Designing a minibinder against a DNA-binding protein

Target, a DNA-binding protein: MTGPAEEPFIAAVKPLVDAMGGEMLPPDEAGLEDVVLSWEGADVVAVRLPQLADSLDHILAAMERRQGRPLADLDRRTKQEVVRALEARGAFAVRHGVETVASALGVSRFTVYNYLNREKGT

Starting minibinder: SPDIFVVLIQLKVVLPAVAYLIKAGLKGKIKKSEAIKILEKLISKLEKIYKKVKKEGEDKELEKRIKKILKVLKKLLKKAKKSS

Predicted starting complex, target first:
Amino acid sequence: MTGPAEEPFIAAVKPLVDAMGGEMLPPDEAGLEDVVLSWEGADVVAVRLPQLADSLDHILAAMERRQGRPLADLDRRTKQEVVRALEARGAFAVRHGVETVASALGVSRFTVYNYLNREKGT
Amino acid sequence: SPDIFVVLIQLKVVLPAVAYLIKAGLKGKIKKSEAIKILEKLISKLEKIYKKVKKEGEDKELEKRIKKILKVLKKLLKKAKKSS
Repeated sequence: MTGPAEEPFIAAVKPLVDAMGGEMLPPDEAGLEDVVLSWEGADVVAVRLPQLADSLDHILAAMERRQGRPLADLDRRTKQEVVRALEARGAFAVRHGVETVASALGVSRFTVYNYLNREKGT
Repeated sequence: SPDIFVVLIQLKVVLPAVAYLIKAGLKGKIKKSEAIKILEKLISKLEKIYKKVKKEGEDKELEKRIKKILKVLKKLLKKAKKSS
């Protein structure tokens, strides 16, 4: 429920949300990847960035074209390198990103998590 | 090289911090030095990403989007510097 003090706040945030290409939605409709903003202890708006999921599918298709074969057909070492490249690009912060990458590689989500753990050394 | 994922992930992380600055400005309760520090950090990070995207020249829409975001943040920084 929006009060009078919330409306100046939402209006002040809107230029940044618009510049980001984001969508505003009711906070009770927010999914896991949406950003919920609060005002005086109450959730007042959520922000969604719809381009993130679409971009992941596009990147995976482009990787398949470069490899000349389905990503699922790559050997284990090359699959690990793909996961590393995708992590560096933020793929695993995208909604269903682990599931999407696992499906494209033909491996389980557990396998993707294992690749991420083995690759998180410095 | 950065891409739209990197930019959008960074903005998703920093959006609550910018919203906090806007809230504090509406209430008149933010310390000038704190607001400037947060905004300068965000702007510096986005300018580094902008330079990489512009140098590669492969995604003009992303360049334009980062430029718009920088304009908004720089306007907020200018306002924060004037509020002492």

The structures and binding effects described here, however plausible, are computed rather than measured.

1. Q: Binder I69 rests on target A19 and M20, and binder V72 on target P15 and L16. What's the likely effect of I69L with V72A, both in helix 3? A: A predicted loss in binding, so the starting design remains the template, the best design so far. The variant cannot be placed reliably on the target, and no contacts explain the loss.

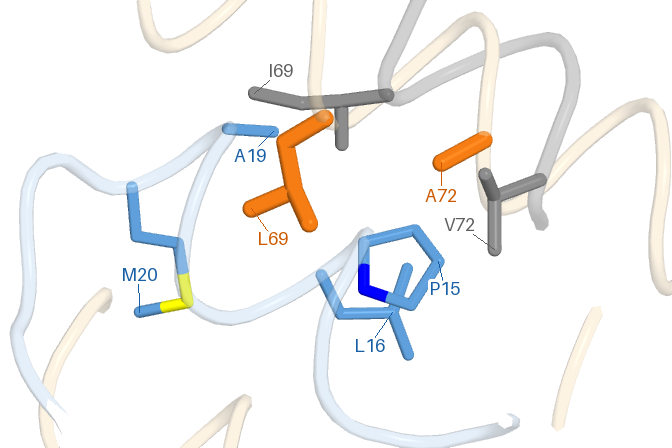
I69L and V72A near target P15, L16, A19 and M20, with old side chains gray, new ones orange and target residues blue. In every panel, a dashed line is a polar contact in that particular model; the text goes by what most predictions agree on, which may be fewer bonds.

2. Q: Binder L26, in helix 1, touches target P8, F9 and W39, while binder V72 touches target P15 and L16. How would you rate L26M with V72A? A: Beneficial, the prediction says, and this becomes the template. M26 keeps the same partners, and A72 keeps only target L16. Flexible methionine may fit the aromatic rings better. Tolerance of V72A here also casts suspicion on I69L in trial 1.

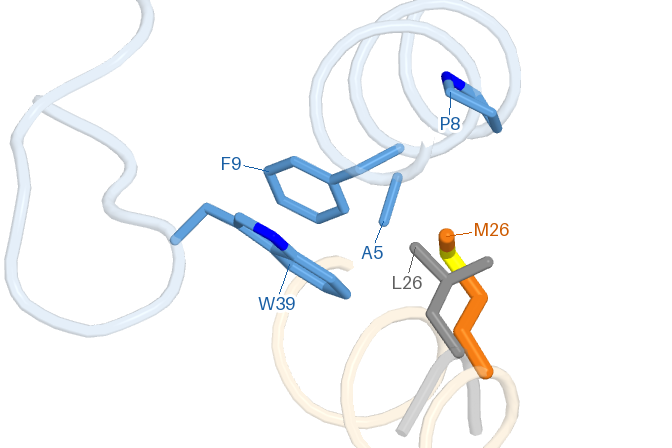
L26M beside target P8, F9 and W39.

3. Q: Binder K12 makes a salt bridge with target E33 and hydrogen-bonds to its backbone, while binder L73 touches target L16. Is K12E with L73N expected to enhance binding? A: No, predicted binding falls sharply, and no dependable pose emerges. Placing a negative charge opposite target E33 is a plausible cause, though asparagine also removes a hydrophobic side chain.

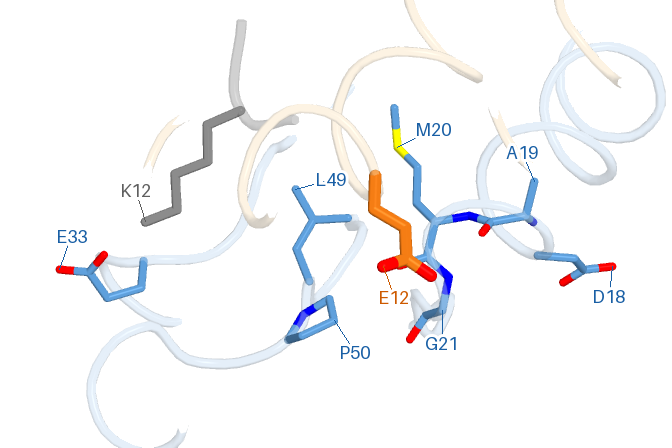
K12E laid onto the template's pose, near target E33, L49 and P50.

4. Q: Binder P2 grazes target R89, and binder L8, in helix 1, lies against target P50 and L52. Going by predicted binding, is P2V with L8Q worth synthesizing? A: Yes, likely worth it, and both edits enter the template. V2 still only grazes target R89, while Q8 meets target A53. Glutamine may suit this target loop because its amide can hydrogen-bond to exposed backbone, but neither edit is tested alone.

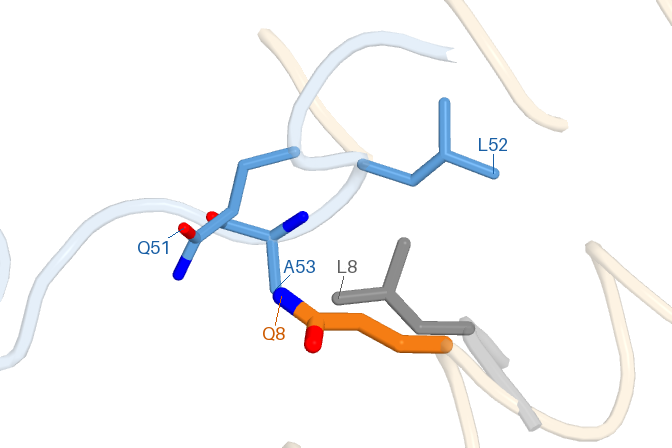
L8Q beside target Q51, L52 and A53.

5. Q: Binder S1 has no lasting contact, while binder I4 touches target I59 and shares a backbone hydrogen bond with target R89. What's the likely effect of S1D with I4W? A: Binding is predicted to weaken. D1 gains a salt bridge with target R66, and W4 trades the old contacts for target L52. The bulky ring may displace the start of helix 1.

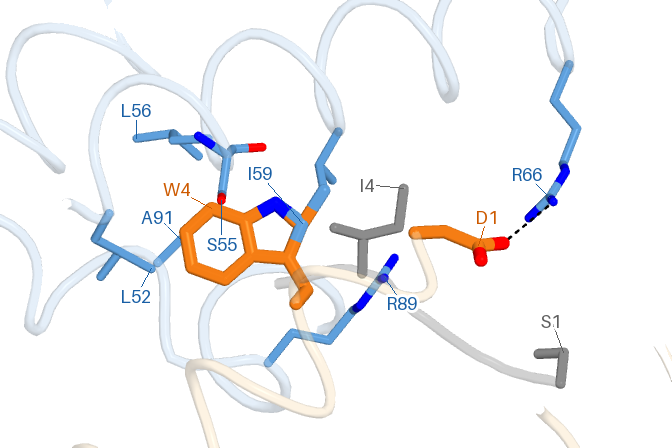
I4W and S1D near target L52, I59, R66 and R89.

6. Q: Binder E58, in a loop, brushes target R89. Binder R65, in helix 3, touches target M20 and hydrogen-bonds to the backbone of target A19. How would you rate E58A with R65Y? A: Neutral, as modelled, so the template stays. A58 has no steady partner. Y65 touches target M20 and L52 and bonds to the M20 backbone, perhaps an even exchange.

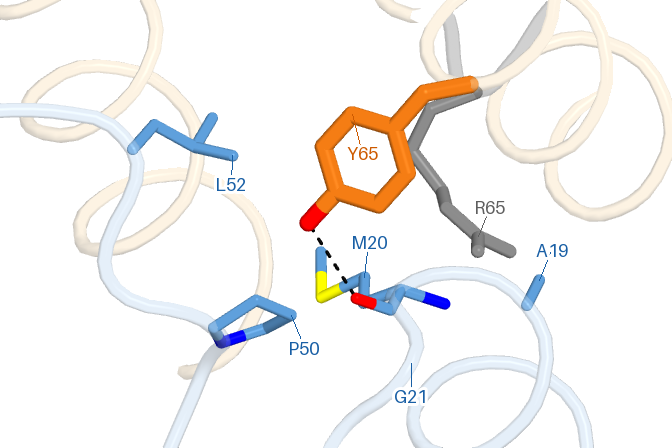
R65Y near target A19, M20 and L52.

7. Q: Binder P16 sits on target V35, binder D59 has no regular contact, and binder L73 skims target L16. Do P16V, D59Q and L73Y enhance modelled binding? A: No, they are predicted to reduce it. Y73 reaches target L16 and M20, but V16 scarcely meets target V35, and binder R65 and K68 lose their hold on the target. Tyrosine may push helix 3 aside, or losing proline may reshape helix 1.

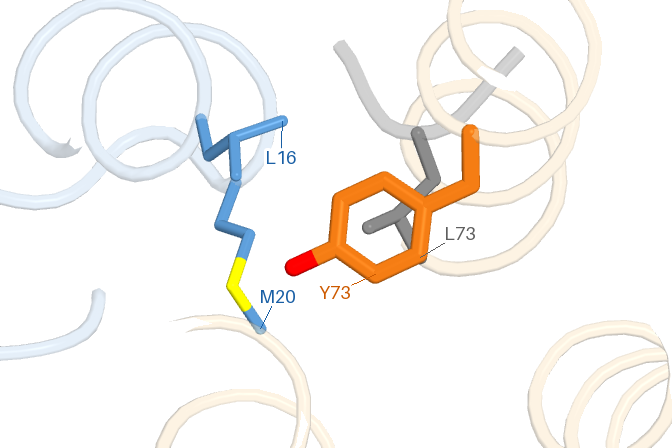
L73Y beside target L16 and M20.

8. Q: Binder K23 touches target F9 and W39 and bonds to the backbone of target S38. Binder K27 touches target W39, binder K68 touches target A19, and binder V6 has no steady partner. Is a variant with V6L, K23E, K27R and K68R worth making? A: Yes, it is predicted to bind better, and it becomes the template. E23 keeps the aromatic contacts and bonds to the backbone of target E40, while R27 adds a salt bridge with that glutamate. Contacts at L6 and R68 are unchanged, so the gain plausibly arises around target E40.

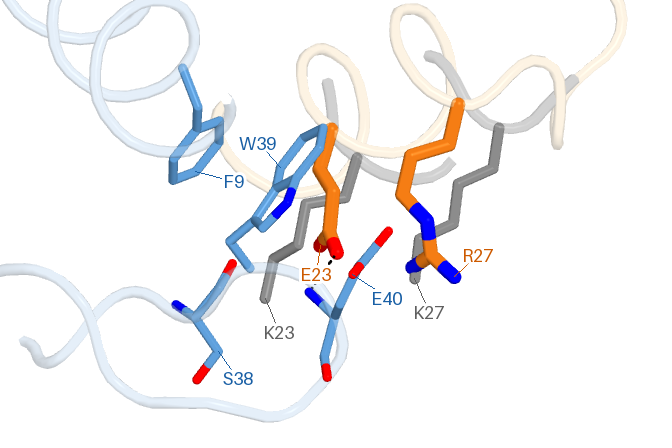
K23E and K27R beside target F9, S38, W39 and E40.

9. Q: Binder K12 pairs with target E33, and binder A19 nestles against target F9 and L37. What's the likely effect of K12R with A19F? A: A large predicted loss in binding, with no trustworthy pose. Arginine preserves the charge, so the stronger suspect is phenylalanine crowding a space that fits alanine.

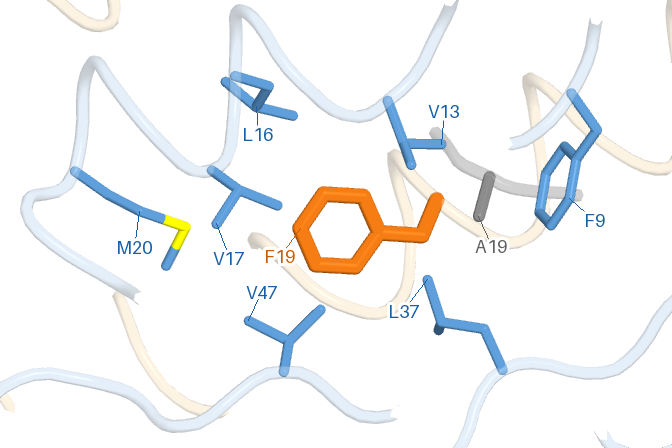
A19F among target F9, V13, L16 and L37.

10. Q: Neither binder K37, in helix 2, nor binder S83, at the tail, touches the target consistently. How would you rate K37R with S83V? A: The pair is expected to be neutral, and neither edit is kept. Binder K12 picks up target V35, but both new residues stay off the interface, which probably explains the result.

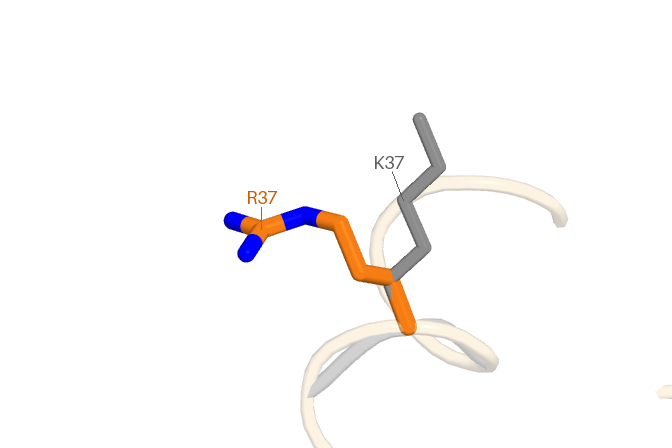
K37R, with no target residue close enough to draw.

11. Q: Binder V18 touches target L16, and binder E23 engages target F9, W39 and the E40 backbone. Is V18L with E23V predicted to enhance binding? A: No, computed binding is far weaker, and the binder's placement is uncertain. Valine cannot make a side-chain hydrogen bond, and leucine may crowd target L16. Either could be responsible.

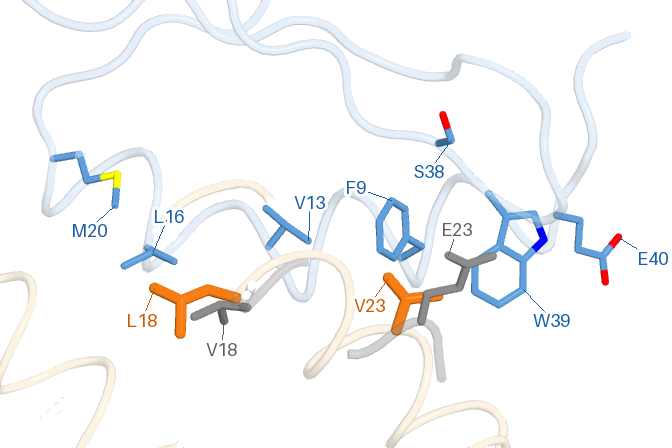
E23V and V18L laid onto the template's pose, near target F9, L16, W39 and E40.

12. Q: Binder V2 lightly contacts target A88, R89 and G90, and binder L73 rests on target L16. Is V2D with L73E worth synthesizing? A: Probably not; predicted binding looks unchanged. D2 only brushes target R89, and E73 target L16. Binder D3 loses its salt bridge, while binder R65 gains a bond to the backbone of target M20, perhaps compensating. Tolerance of a polar residue at 73 points toward K12E as the problem in trial 3.

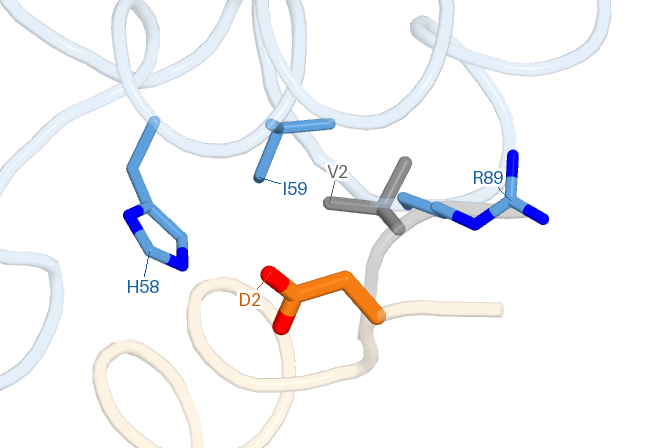
V2D near target H58, I59 and R89.

13. Q: Binder S33, in helix 2, and I66 and L76, in helix 3, lack stable target contacts. What's the likely effect of S33A, I66L and L76M? A: A computed gain in binding, and all three join the template. M76 just reaches target A12 and L16, while A33 and L66 stay off the interface. Binder K12 gains target V35, and binder A72 loses target L16. These small shifts do not clearly explain the gain.

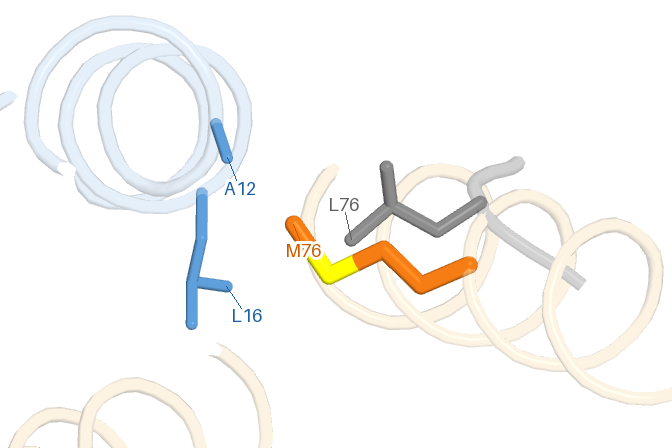
L76M near target A12 and L16.

14. Q: Binder D3 forms a salt bridge with target R89, binder E23 and M26 cover target F9 and W39, and binder L73 touches target L16. How would you rate D3Y, E23Q, M26T and L73F together? A: They are predicted to be very harmful. No reliable pose shows why. Tyrosine forfeits the salt bridge, threonine is shorter and less suited to a helix, and phenylalanine adds bulk, so several edits may contribute.

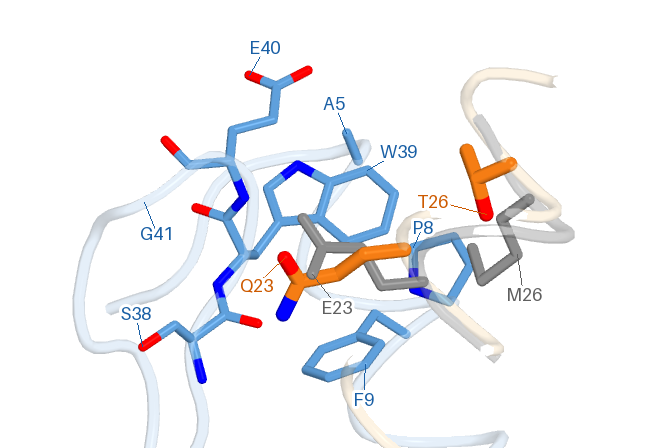
E23Q and M26T laid onto the template's pose, near target P8, F9, W39 and E40.

15. Q: Binder K41 and K52, in helix 2, have no persistent target partners. Is K41S with K52A expected to enhance binding? A: No, modelled binding is about the same, and the template stands. The new residues find no partners either, suggesting that these charges matter little to the interface.

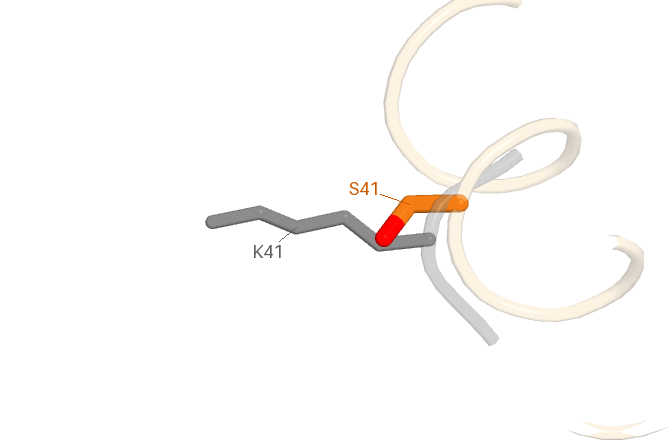
K41S, with no target residue near enough to show.

16. Q: Binder D3 pairs with target R89, binder L11 and V14 lie against target M20, and binder R68 touches target A19. Is a variant with D3A, L11Q, V14R and R68F worth making? A: No, it is expected to bind far worse, and it settles into no convincing pose. Polar and charged side chains likely suit target M20 poorly, though removing the D3 charge or changing R68 may also count.

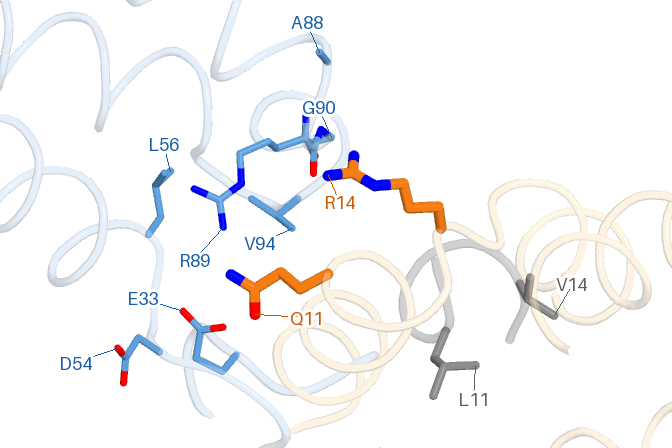
L11Q and V14R laid onto the template's pose, with target E33, D54, L56 and R89.

17. Q: Binder I4 touches target L52 and A53, binder F5 touches target I59 and A91, and binder K75 has no steady contact. What's the likely effect of I4L, F5N and K75G? A: No real change is predicted, so none is kept. L4 holds the same partners, N5 only grazes target A53, and G75 stays clear. Binder V7 and L62 now meet target L52, possibly offsetting the lost ring.

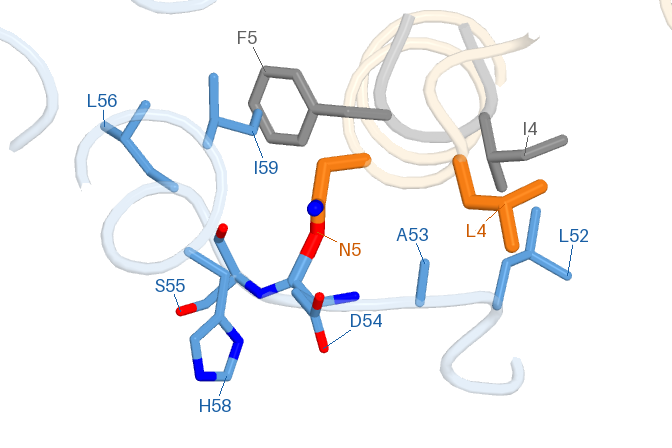
F5N and I4L near target L52, A53 and I59.

18. Q: Binder I4 rests on target L52 and A53, binder V18 rests on target L16, and binder K29 sits in a loop off the interface. How would you rate I4L, V18A and K29A? A: Harmful, as modelled. L4 keeps only target L52, A18 hardly reaches target L16, and binder A19 loses target F9. Since I4L is tolerated in trial 17 and A29 has no partner, the shorter side chain at 18 is the likeliest cause.

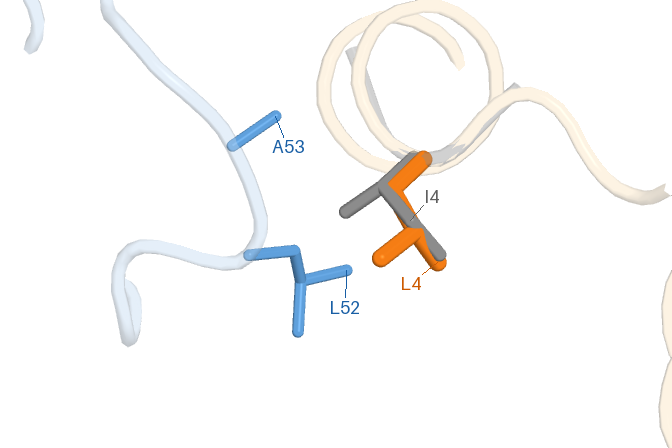
I4L beside target L52 and A53.

19. Q: Binder D3 has its salt bridge with target R89, and binder A19 fits against target F9 and L37. Does D3E with A19S enhance computed binding? A: No, binding is expected to weaken. E3 keeps the charge but loses the bridge, while S19 keeps both partners. Glutamate's extra length may misplace the charge, or serine's hydroxyl may sit poorly among hydrophobic neighbours.

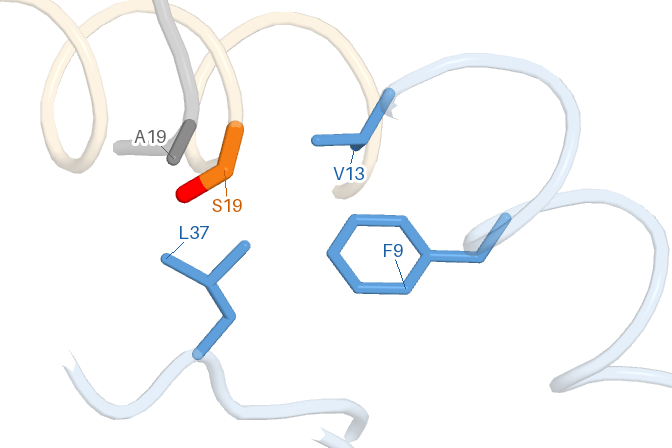
A19S beside target F9, V13 and L37.

The best design overall is the template from trial 13, predicted to bind far better than the start. It carries P2V, V6L, L8Q, K23E, L26M, K27R, S33A, I66L, K68R, V72A and L76M.

Final minibinder: SVDIFLVQIQLKVVLPAVAYLIEAGMRGKIKKAEAIKILEKLISKLEKIYKKVKKEGEDKELEKRLKRILKALKKMLKKAKKSS

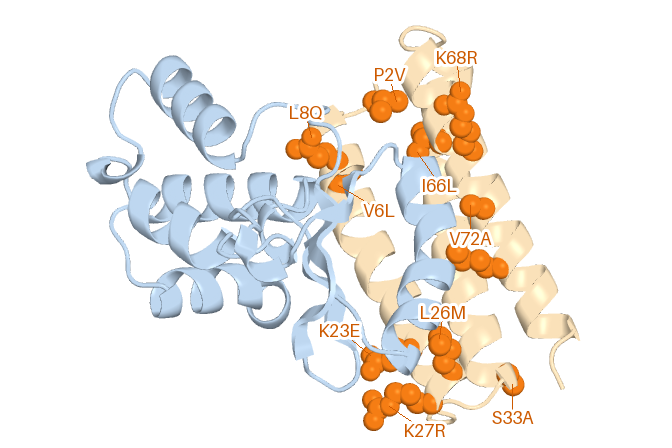
The final complex, with the target pale blue, the binder pale orange and side chains that differ from the start as orange spheres.

The predictions favor a binder whose helix 1 presents a closely fitted hydrophobic face. Binder L11, V14, L15, P16 and V18 cover target L16, M20, V35 and V47, while binder A19, I22 and M26 surround target F9. Size appears to matter, with valine preferred at 18, alanine at 19 and a long, flexible side chain at 26. From helix 3, binder R65, R68 and I69 add support over target A19 and M20.

Around this face, the favored designs place complementary polar groups: binder D3 against target R89, binder K12 against target E33, and binder R27 against target E40. Binder Q8 hydrogen-bonds to the target backbone at L52 and A53, and binder E23 does so at E40. Binder position 5 and the tested lysines of helix 2 appear more forgiving.

The predictions disfavor variants with a reversed charge at binder position 12, polar residues at 11 and 14, a different size at 18, bulk or polarity at 19, or large rings at 4 and 73. Each of these edits comes with others, so their individual costs remain inferences.